Designing an antibody Fv against polyhydroxyalkanoic acid synthase

The target was polyhydroxyalkanoic acid synthase from Dyella monticola, or possibly one domain of it. The site combined parts of two helices with neighbouring loops and strands.

Target sequence: MPSIDIRRPHQLSSAEAHAVIDKVAARMREKFDVQTQWQNEALTFQRPGINGKIAINSDEIHVSAQLGMLLSPLKSMIEQEIRRKLDEHFG

Starting antibody Fv: VH: EVKLLESGPGLVAPSESLSITCTISGFSLSYLVVSWIRQPPGKGLEWLGVIFLIEIKLFNSLFKSRLSITRDNSKSQVFLEMDSLQTDDTAMYYCAKEEEEVYFQYWGQGTSVTVSS VL: EIVMTQSPKFMSTSIGDRVNITCKATQNIEDYLTWYQQKPGQSPQALIFLASKRFTGVPARFTGSGSGTDFTLTINNVKSEDLADYFCLQHYGDTYTFGSGTKLEIK

The predicted pose of the binder on its target:
């Protein structure tokens, strides 16, 4: 199964990291038609063929996702979009 | 039972545009991922592009500037538009449905397009 | 872009023979390769997926092997109905590339 694993160091407060992840989530909903849901310090994003989360750890943001074969061709596009939005806000 | 059927113009003049409709039946539209593939006479298969349910599209870079792929979920139809046709665009045009583990398990019968003066 | 080099382009064989058709990828595509058969006047039909798994209804005389960059479709005990063109497809990542095809003729 294709997978995504992105780790991004950060020095933001929890509130700041939450705000950035909300912007990433909005983009993911808009472009990839996923549903998103906060569960404490992790945001899940999922639809048929995509199942992932964005976790706030003390010193990094960890994005992990599993793709079904139907949406596996989107792996690079999803990775690039997440990295781009993270780069905009985490430097 | 899943069925795909292409419908196109048959004959197109050089420099004109091509429009082909793929009508799909026998499955749920919530998982509709459809590719367009063509086969010039006596030659191999060329993948043109794919449309995903979430309106994301990928195109073969050789054709990207000339292609548009759209869908109408209410009619269970996917559309291929190609601009600026030349004689080497003469081919059989297929739509094919992707499945979770099997790429292009279901193919239409194809529609023949001839580009000629 | 991943290029698939398929060989041979043409093959003439006899009923009962064993035939090998190869596809080579320009980079590692793991096992993300599908083999298709296209009989004259028909749409392509899938034979083998994930390099080695037969589709339901495909005779056991069709086998696929390989991983990474080198892949082989083997047809054992060739029958007259095997007259067709054969194609591989790589579907690794976000690109799709067909091999150029092999025309199998029966003597």
């Amino acid at each position: 199964m294709p997978s995504i694993d992105i780790r991004r160091p950060h020095q933001l407060s929890s509130a700041e990291a939450h705000a950035v992840i909300d912007k990433v989530a909005a983009r993911m909903r808009e472009k990839f038609d996923v549903q998103t849901q906060w569960q404490n310090e992790a945001l899940t994003f999922q639809r048929p063929g995509i199942n992932g989360k964005i976790a706030i750890n003390s010193d990094e943001i960890h994005v992990s996702a599993q793709l079904g074969m139907l949406l596996s061709p989107l792996k690079s596009m999803i990775e690039q979009e997440i990295r781009r939005k993270l780069d905009e806000h985490f430097g | 039972e899943v069925k795909l059927l292409e419908s196109g113009p048959g004959l197109v003049a050089p420099s004109e545009s091509l429009s082909i409709t793929c009508t799909i039946s026998g499955f749920s539209l919530s998982y509709l991922v459809v590719s367009w593939i063509r086969q010039p006479p006596g030659k191999g298969l060329e993948w043109l592009g794919v449309i995903f349910l979430i309106e994301i599209k990928l195109f073969n870079s050789l054709f990207k500037s000339r292609l548009s792929i759209t869908r109408d979920n209410s009619k269970s139809q996917v559309f291929l538009e190609m601009d600026s046709l030349q004689t080497d665009d003469t081919a059989m045009y297929y739509c094919a449905k992707e499945e979770e583990e099997v790429y292009f398990q279901y193919w239409g019968q194809g529609t023949s397009v001839t580009v000629s003066s | 872009e991943i290029v698939m080099t398929q060989s041979p382009k043409f093959m003439s064989t006899s009923i009962g023979d064993r035939v090998n058709i190869t596809c080579k990828a320009t980079q590692n595509i793991e096992d993300y390769l599908t083999w298709y058969q296209q009989k004259p006047g028909q749409s392509p039909q899938a034979l083998i997926f994930l390099a080695s798994k037969r589709f339901t209804g495909v005779p056991a005389r069709f086998t696929g092997s390989g991983s990474g960059t080198d892949f082989t479709l083997t047809i054992n005990n060739v029958k007259s109905e095997d007259l067709a063109d054969y194609f591989c497809l790589q579907h690794y990542g976000d690109t799709y590339t067909f091999g150029s095809g092999t025309k199998l003729e029966i003597k």

On the target, Leu67 to Met77 formed a largely hydrophobic stretch beside Phe32, bordered by charged Lys31, Asp33 and Arg47 and by the amino terminus. Antibody residues are labelled heavy or light and numbered sequentially along each chain. All structures and effects on binding were computed predictions, not measurements. Each candidate was built from and compared with the reference, the best design so far, beginning with a starting Fv that could not be placed reliably on the target.

1. Heavy glutamate 101 to leucine, with light tyrosine 32 to isoleucine, ranked worse. Aliphatic side chains replaced a charge in CDR-H3 and an aromatic ring in CDR-L1. Neither design had a dependable pose, so contacts could not explain the result.

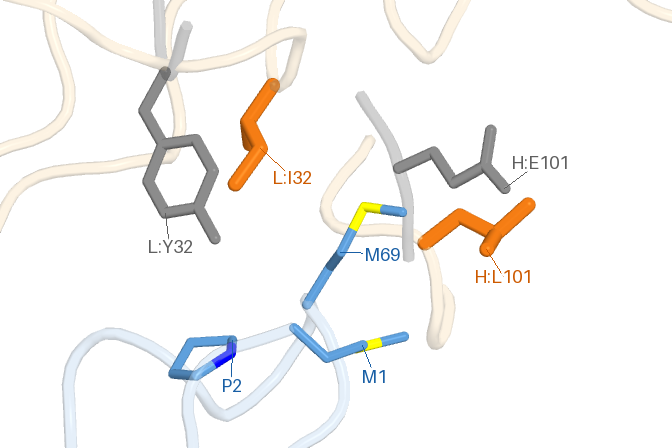
Heavy glutamate 101 to leucine and light tyrosine 32 to isoleucine, with old side chains gray, new ones orange, and target Met1, Pro2 and Met69 blue. In every panel, a dashed line is a polar contact in that particular model; a bond that most other predictions lack is treated as absent in the text.

2. For heavy phenylalanine 52 to tryptophan and light histidine 91 to serine, the predicted effect was negative. A ring grew in CDR-H2 while another gave way to a small hydroxyl side chain in CDR-L3, and placement stayed uncertain.

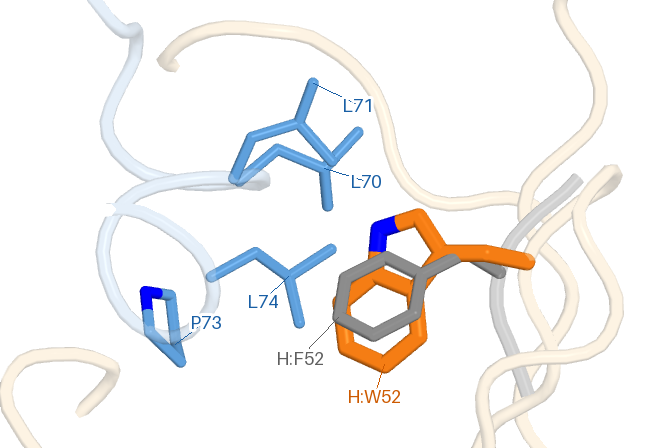
Heavy phenylalanine 52 to tryptophan, with target Leu70, Leu71, Pro73 and Leu74.

3. Changing heavy phenylalanine 52 to tyrosine and heavy glutamate 101 to arginine gave a worse ranking. Adding a hydroxyl and reversing a charge produced no settled interface to interpret.

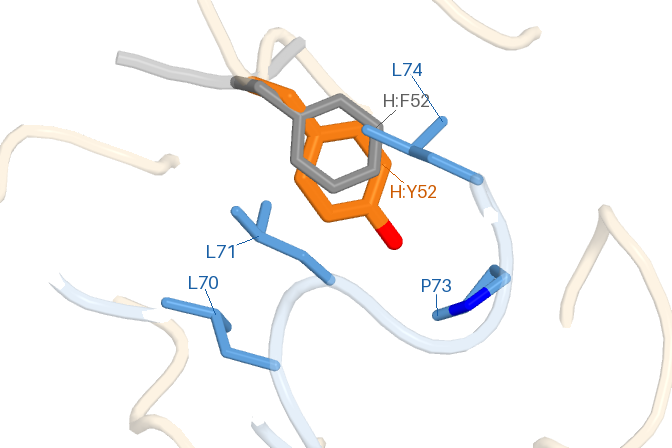
Heavy phenylalanine 52 to tyrosine, with target Leu70, Leu71, Pro73 and Leu74.

4. Heavy leucine 58 to threonine and light glycine 93 to asparagine had a negative predicted effect. Both introduced polar groups, in CDR-H2 and CDR-L3 respectively, but the pose was too doubtful to identify partners for them.

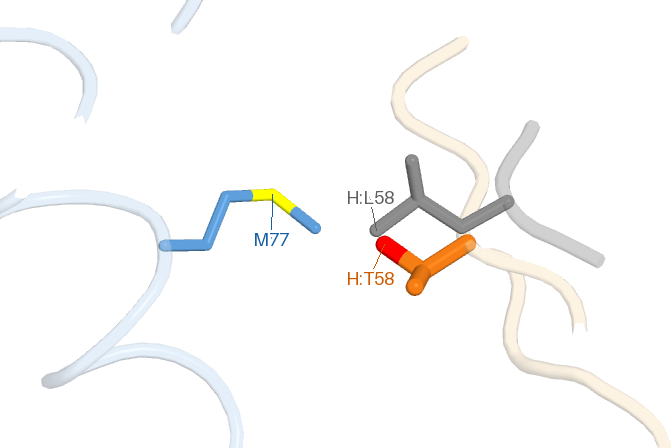
Heavy leucine 58 to threonine with target Met77, the old binder overlaid on the new pose.

5. The candidate carrying heavy glutamate 98 to leucine and light tyrosine 32 to arginine ranked worse. Both mutations made the loops' net charge more positive, and the antibody still lacked a defined position.

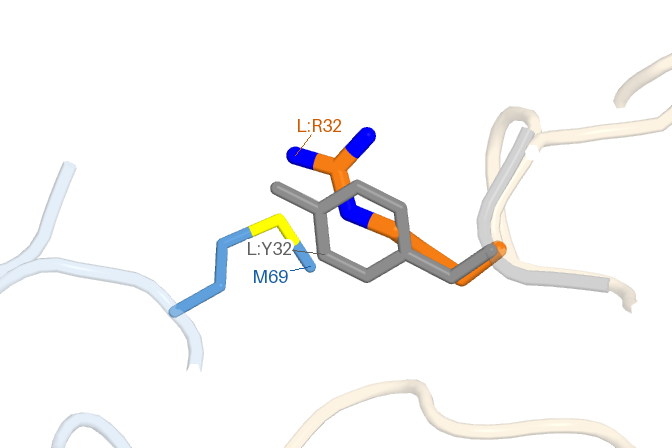
Light tyrosine 32 to arginine with target Met69, the old binder superposed on the new pose.

6. With heavy phenylalanine 52 to tryptophan and heavy glutamate 101 to tryptophan, the predicted effect was negative. Large indole rings can bury much surface, but no trustworthy arrangement emerged here.

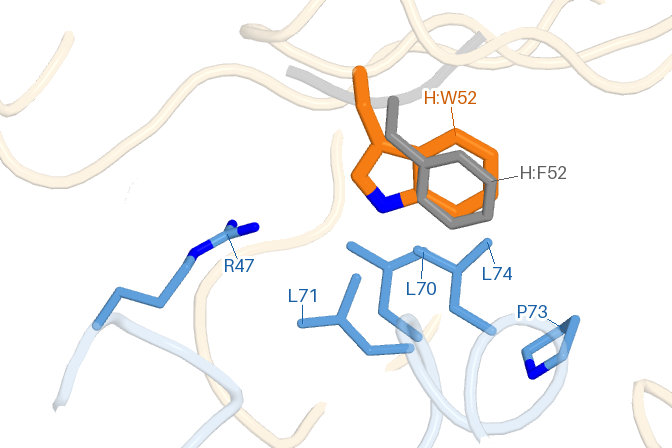
Heavy phenylalanine 52 to tryptophan, with target Arg47, Leu70, Leu71, Pro73 and Leu74.

7. Heavy phenylalanine 52 to valine, paired with heavy glutamate 100 to asparagine, ranked worse. The pair removed a ring and a negative charge, and without a reliable pose the cause remained unknown.

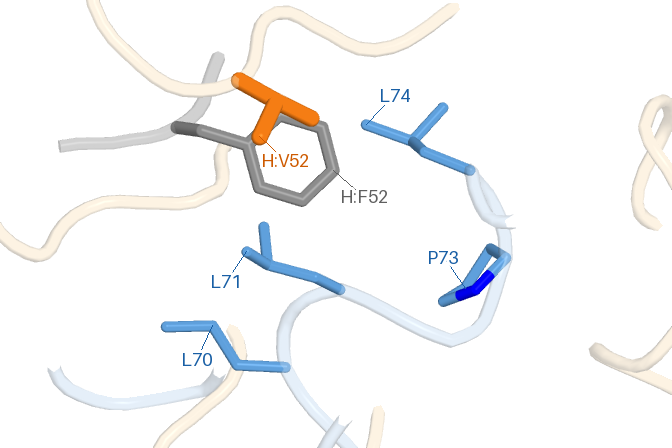
Heavy phenylalanine 52 to valine, with target Leu70, Leu71, Pro73 and Leu74.

8. The predicted effect of heavy isoleucine 56 to asparagine and heavy glutamate 101 to glycine was negative. CDR-H2 lost a hydrophobic side chain and CDR-H3 gained backbone freedom. Placement was unresolved, and the starting Fv remained the reference.

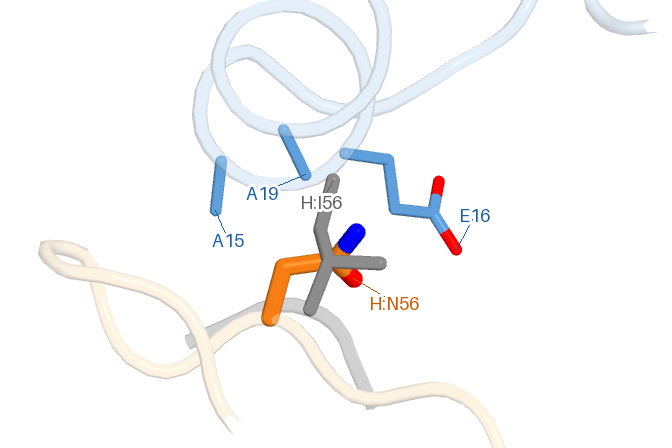
Heavy isoleucine 56 to asparagine with target Ala15, Glu16 and Ala19, the old binder overlaid on the new pose.

9. Heavy leucine 53 to phenylalanine and heavy isoleucine 54 to lysine ranked better, and this candidate became the reference. A credible pose now appeared. In CDR-H2, heavy Phe53 lay against target Phe32, Asp33, Arg47, Leu71 and Leu74, while heavy Lys54 hydrogen-bonded to the backbone of target Glu30 and rested against Asp33. The ring plausibly suited the hydrophobic patch and the lysine its acidic edge, although their contributions could not be separated.

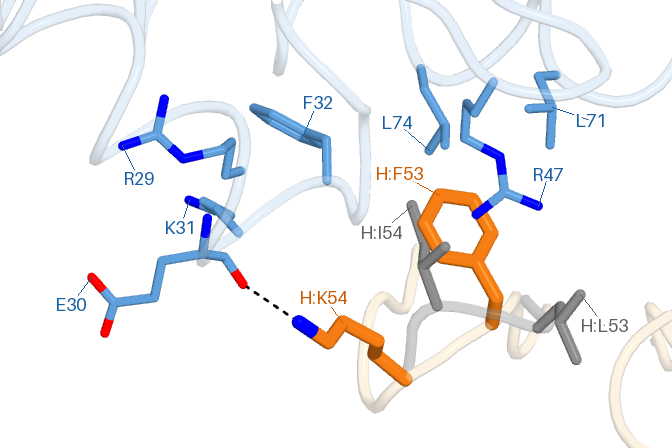
Heavy leucine 53 to phenylalanine and isoleucine 54 to lysine, with target Glu30, Lys31, Phe32, Arg47, Leu71 and Leu74.

10. For light histidine 91 to glutamine and light glycine 93 to serine, the predicted effect was positive, and both were kept. Light His91 had only grazed target Met69 and Ser72, whereas Gln91 made a backbone hydrogen bond to Ser72. Light Ser93, like the glycine, just brushed target Pro73. Elsewhere, light Tyr32 settled against target Ser72, heavy Phe52 left target Pro73, and heavy Tyr103 lost its packing and hydrogen bond with target Met69. Closer engagement of Ser72 may have outweighed those losses.

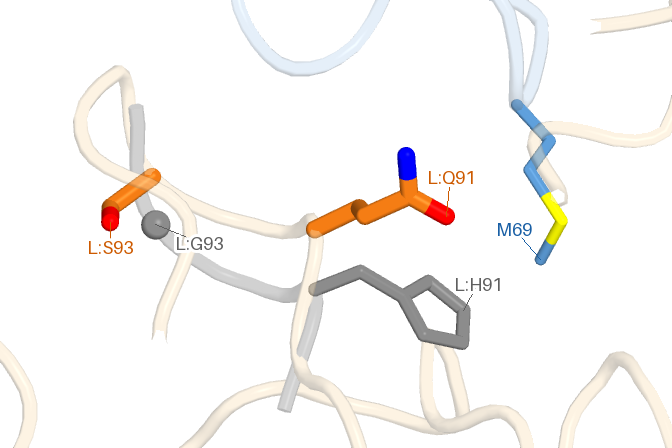
Light histidine 91 to glutamine and glycine 93 to serine, with target Met69.

11. Light glutamate 30 to tryptophan with light aspartate 94 to valine ranked far worse. Light Glu30 had held no consistent contact and light Asp94 had only skimmed target Pro73, yet replacing these acids with hydrophobic residues left the pose uncertain again. Such sparse contacts did not explain so large a decline.

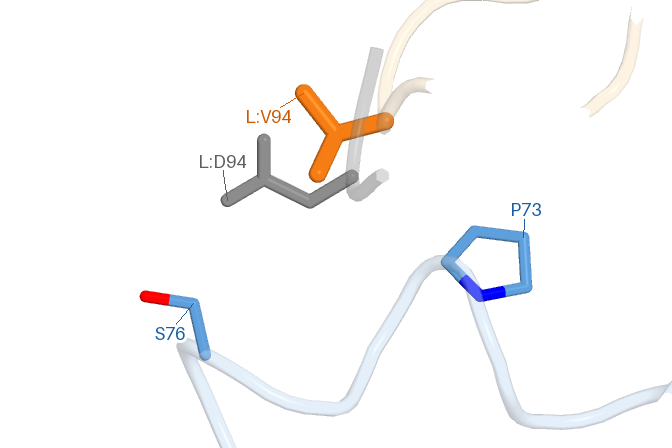
Light aspartate 94 to valine, with target Pro73 and Ser76.

12. Mutating heavy glutamate 99 to tryptophan and light leucine 50 to valine had a negative predicted effect. Heavy Glu99 had scarcely reached target Leu70, while the tryptophan lay against target Met69. Light position 50, in CDR-L2, touched Met69 before and after. The shorter valine or bulky indole may have fitted the methionine less well; an added contact did not guarantee a better design.

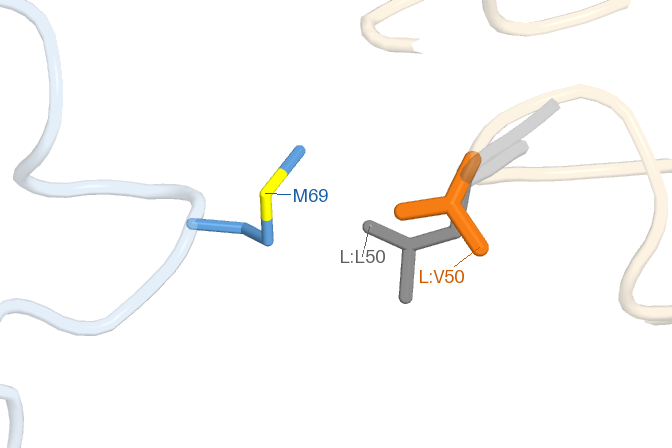
Light leucine 50 to valine, with target Met69.

13. Heavy tyrosine 103 to glycine and heavy glutamine 105 to glutamate ranked far better, and both entered the reference. Neither old residue had a persistent target contact; afterwards heavy Gly103 only grazed target Met69, and heavy Glu105 remained unengaged. The main gains lay elsewhere: heavy Glu101 hydrogen-bonded to the backbone of target Met69, heavy Glu100 met target Pro48, and heavy Lys54 met target Lys31, although heavy Phe52 left target Leu71. The benefit therefore seemed indirect, perhaps because less bulk or altered charge let CDR-H3 settle differently.

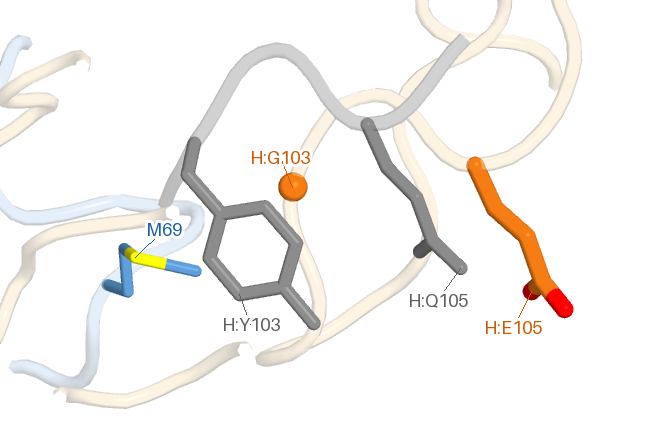
Heavy tyrosine 103 to glycine and glutamine 105 to glutamate, with target Met69.

14. With heavy phenylalanine 52 to tyrosine and light aspartate 94 to serine, the predicted effect was strongly negative. Heavy Tyr52 kept the contact with target Leu74, added Leu71 and hydrogen-bonded to the Leu70 backbone. Light Ser94, like the aspartate, hardly reached target Pro73. However, heavy Glu100 moved from target Pro48 to Leu70, and target Met69 lost both its hydrogen bond with heavy Glu101 and its packing with light Leu50. This rearrangement apparently cost more than the new contacts supplied.

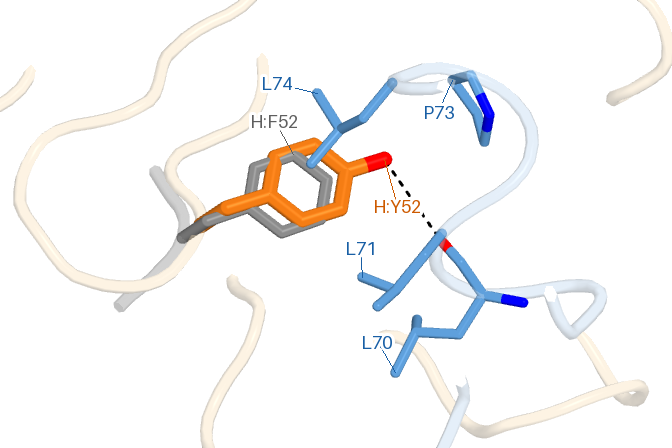
Heavy phenylalanine 52 to tyrosine, with target Leu70, Leu71, Pro73 and Leu74.

15. Combining heavy phenylalanine 52 to tyrosine with light tyrosine 32 to isoleucine gave a far worse ranking. Light Tyr32 had spanned target Pro2, Gly68, Met69 and Ser72 and hydrogen-bonded to the Leu67 backbone; isoleucine reached only Met69. Heavy Tyr52 added target Leu71, but the contacts gained by heavy Lys54, Glu100 and Glu101 in candidate 13 disappeared. A compact, branched side chain probably could not cover the surface that a flat ring had.

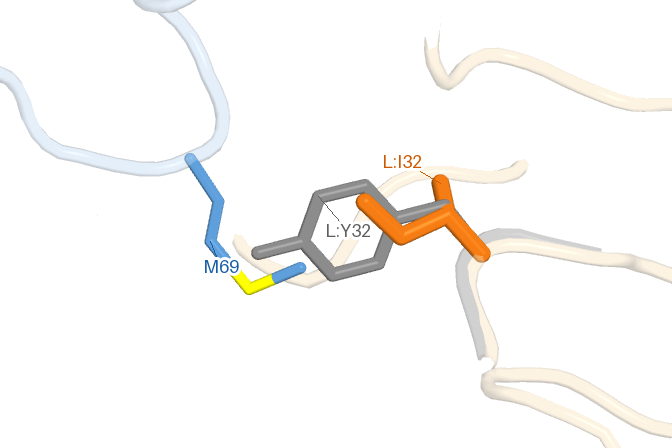
Light tyrosine 32 to isoleucine with target Met69, the old binder superposed on the new pose.

16. Heavy lysine 54 to threonine and heavy isoleucine 56 to valine had a large negative predicted effect. Heavy position 54 exchanged target Lys31 and Asp33 for Phe32, Leu74 and Met77, while heavy position 56 kept target Leu74 and Met77 but lost Lys31 and Phe32. Heavy Tyr31 and Phe52 gained packing, yet heavy Phe53 left target Asp33, heavy Leu58 left target Leu74, and heavy Glu101 lost its bond to target Met69. The shorter side chains seemingly shifted CDR-H2 and disturbed its neighbours.

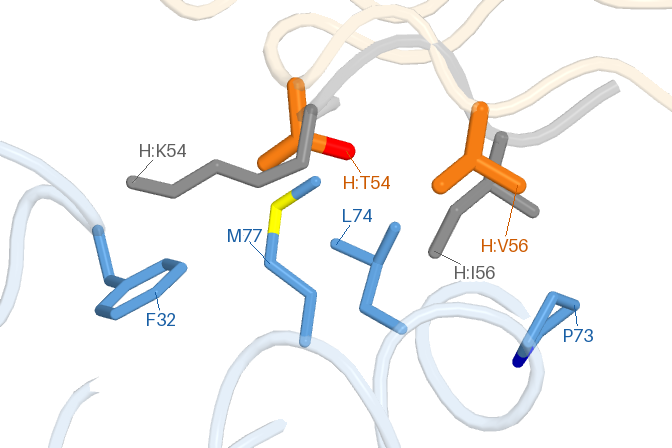
Heavy lysine 54 to threonine and isoleucine 56 to valine with target Phe32, Pro73, Leu74 and Met77, the old binder overlaid on the new pose.

17. Heavy phenylalanine 52 to tyrosine with light tyrosine 32 to phenylalanine ranked about the same, leaving the reference unchanged. Light Phe32 preserved the packing against target Pro2, Gly68, Met69 and Ser72 but lacked the hydrogen bond to Leu67. Heavy Tyr52 added packing against target Leu70 and Leu71 and a bond to the Leu70 backbone. Candidate 15 differed only in having isoleucine at light 32, so the ring was strongly favored there. The hydroxyl looked less important, although opposing effects of the two mutations could have cancelled.

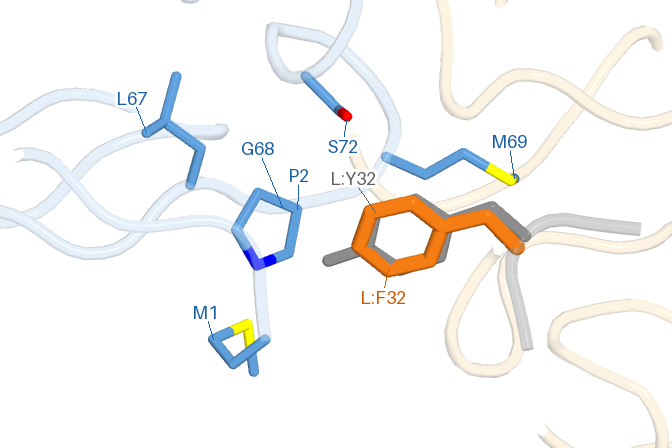
Light tyrosine 32 to phenylalanine, with target Met1, Pro2, Leu67, Gly68, Met69 and Ser72.

The best design was candidate 13, which ranked far better than the start and had a confidently predicted interface. It carried heavy Phe53, Lys54, Gly103 and Glu105, with light Gln91 and Ser93.

Final Fv: VH: EVKLLESGPGLVAPSESLSITCTISGFSLSYLVVSWIRQPPGKGLEWLGVIFFKEIKLFNSLFKSRLSITRDNSKSQVFLEMDSLQTDDTAMYYCAKEEEEVGFEYWGQGTSVTVSS VL: EIVMTQSPKFMSTSIGDRVNITCKATQNIEDYLTWYQQKPGQSPQALIFLASKRFTGVPARFTGSGSGTDFTLTINNVKSEDLADYFCLQQYSDTYTFGSGTKLEIK

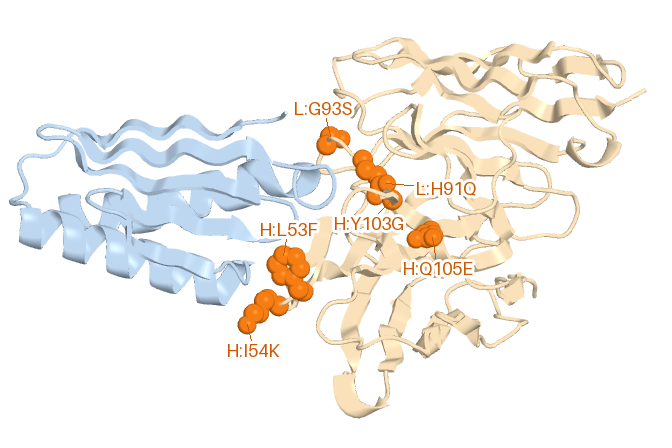
The final complex, with the target pale blue, the binder pale orange and side chains differing from the start as orange spheres.

Around target Phe32, Leu71, Pro73, Leu74 and Met77, the predictions favored a hydrophobic CDR-H2: aromatic heavy Phe52 and Phe53 and aliphatic heavy Ile56 and Leu58, with the long, positive heavy Lys54 beside target Asp33. In CDR-H3 they favored heavy Gly103 and Glu105 as a pair, with heavy Glu98 and Glu100 against target Leu70 and Pro48, and heavy Glu101 accepting hydrogen bonds from the backbone of target Met69 and Leu70.

On the light chain, the clearest predicted preference was an aromatic ring at position 32. Around it, light Leu50 and Gln91 met target Met69, light Glu30 bonded to the target Met1 backbone, and light Tyr92 and Tyr96 covered target Pro2 and Pro73. The predictions argued against isoleucine at light 32, against shortening heavy 54 and 56 together, and against changes that drew heavy Glu101 away from target Met69. Replacing light Asp94 also looked risky despite its slight contact, although it was never mutated alone.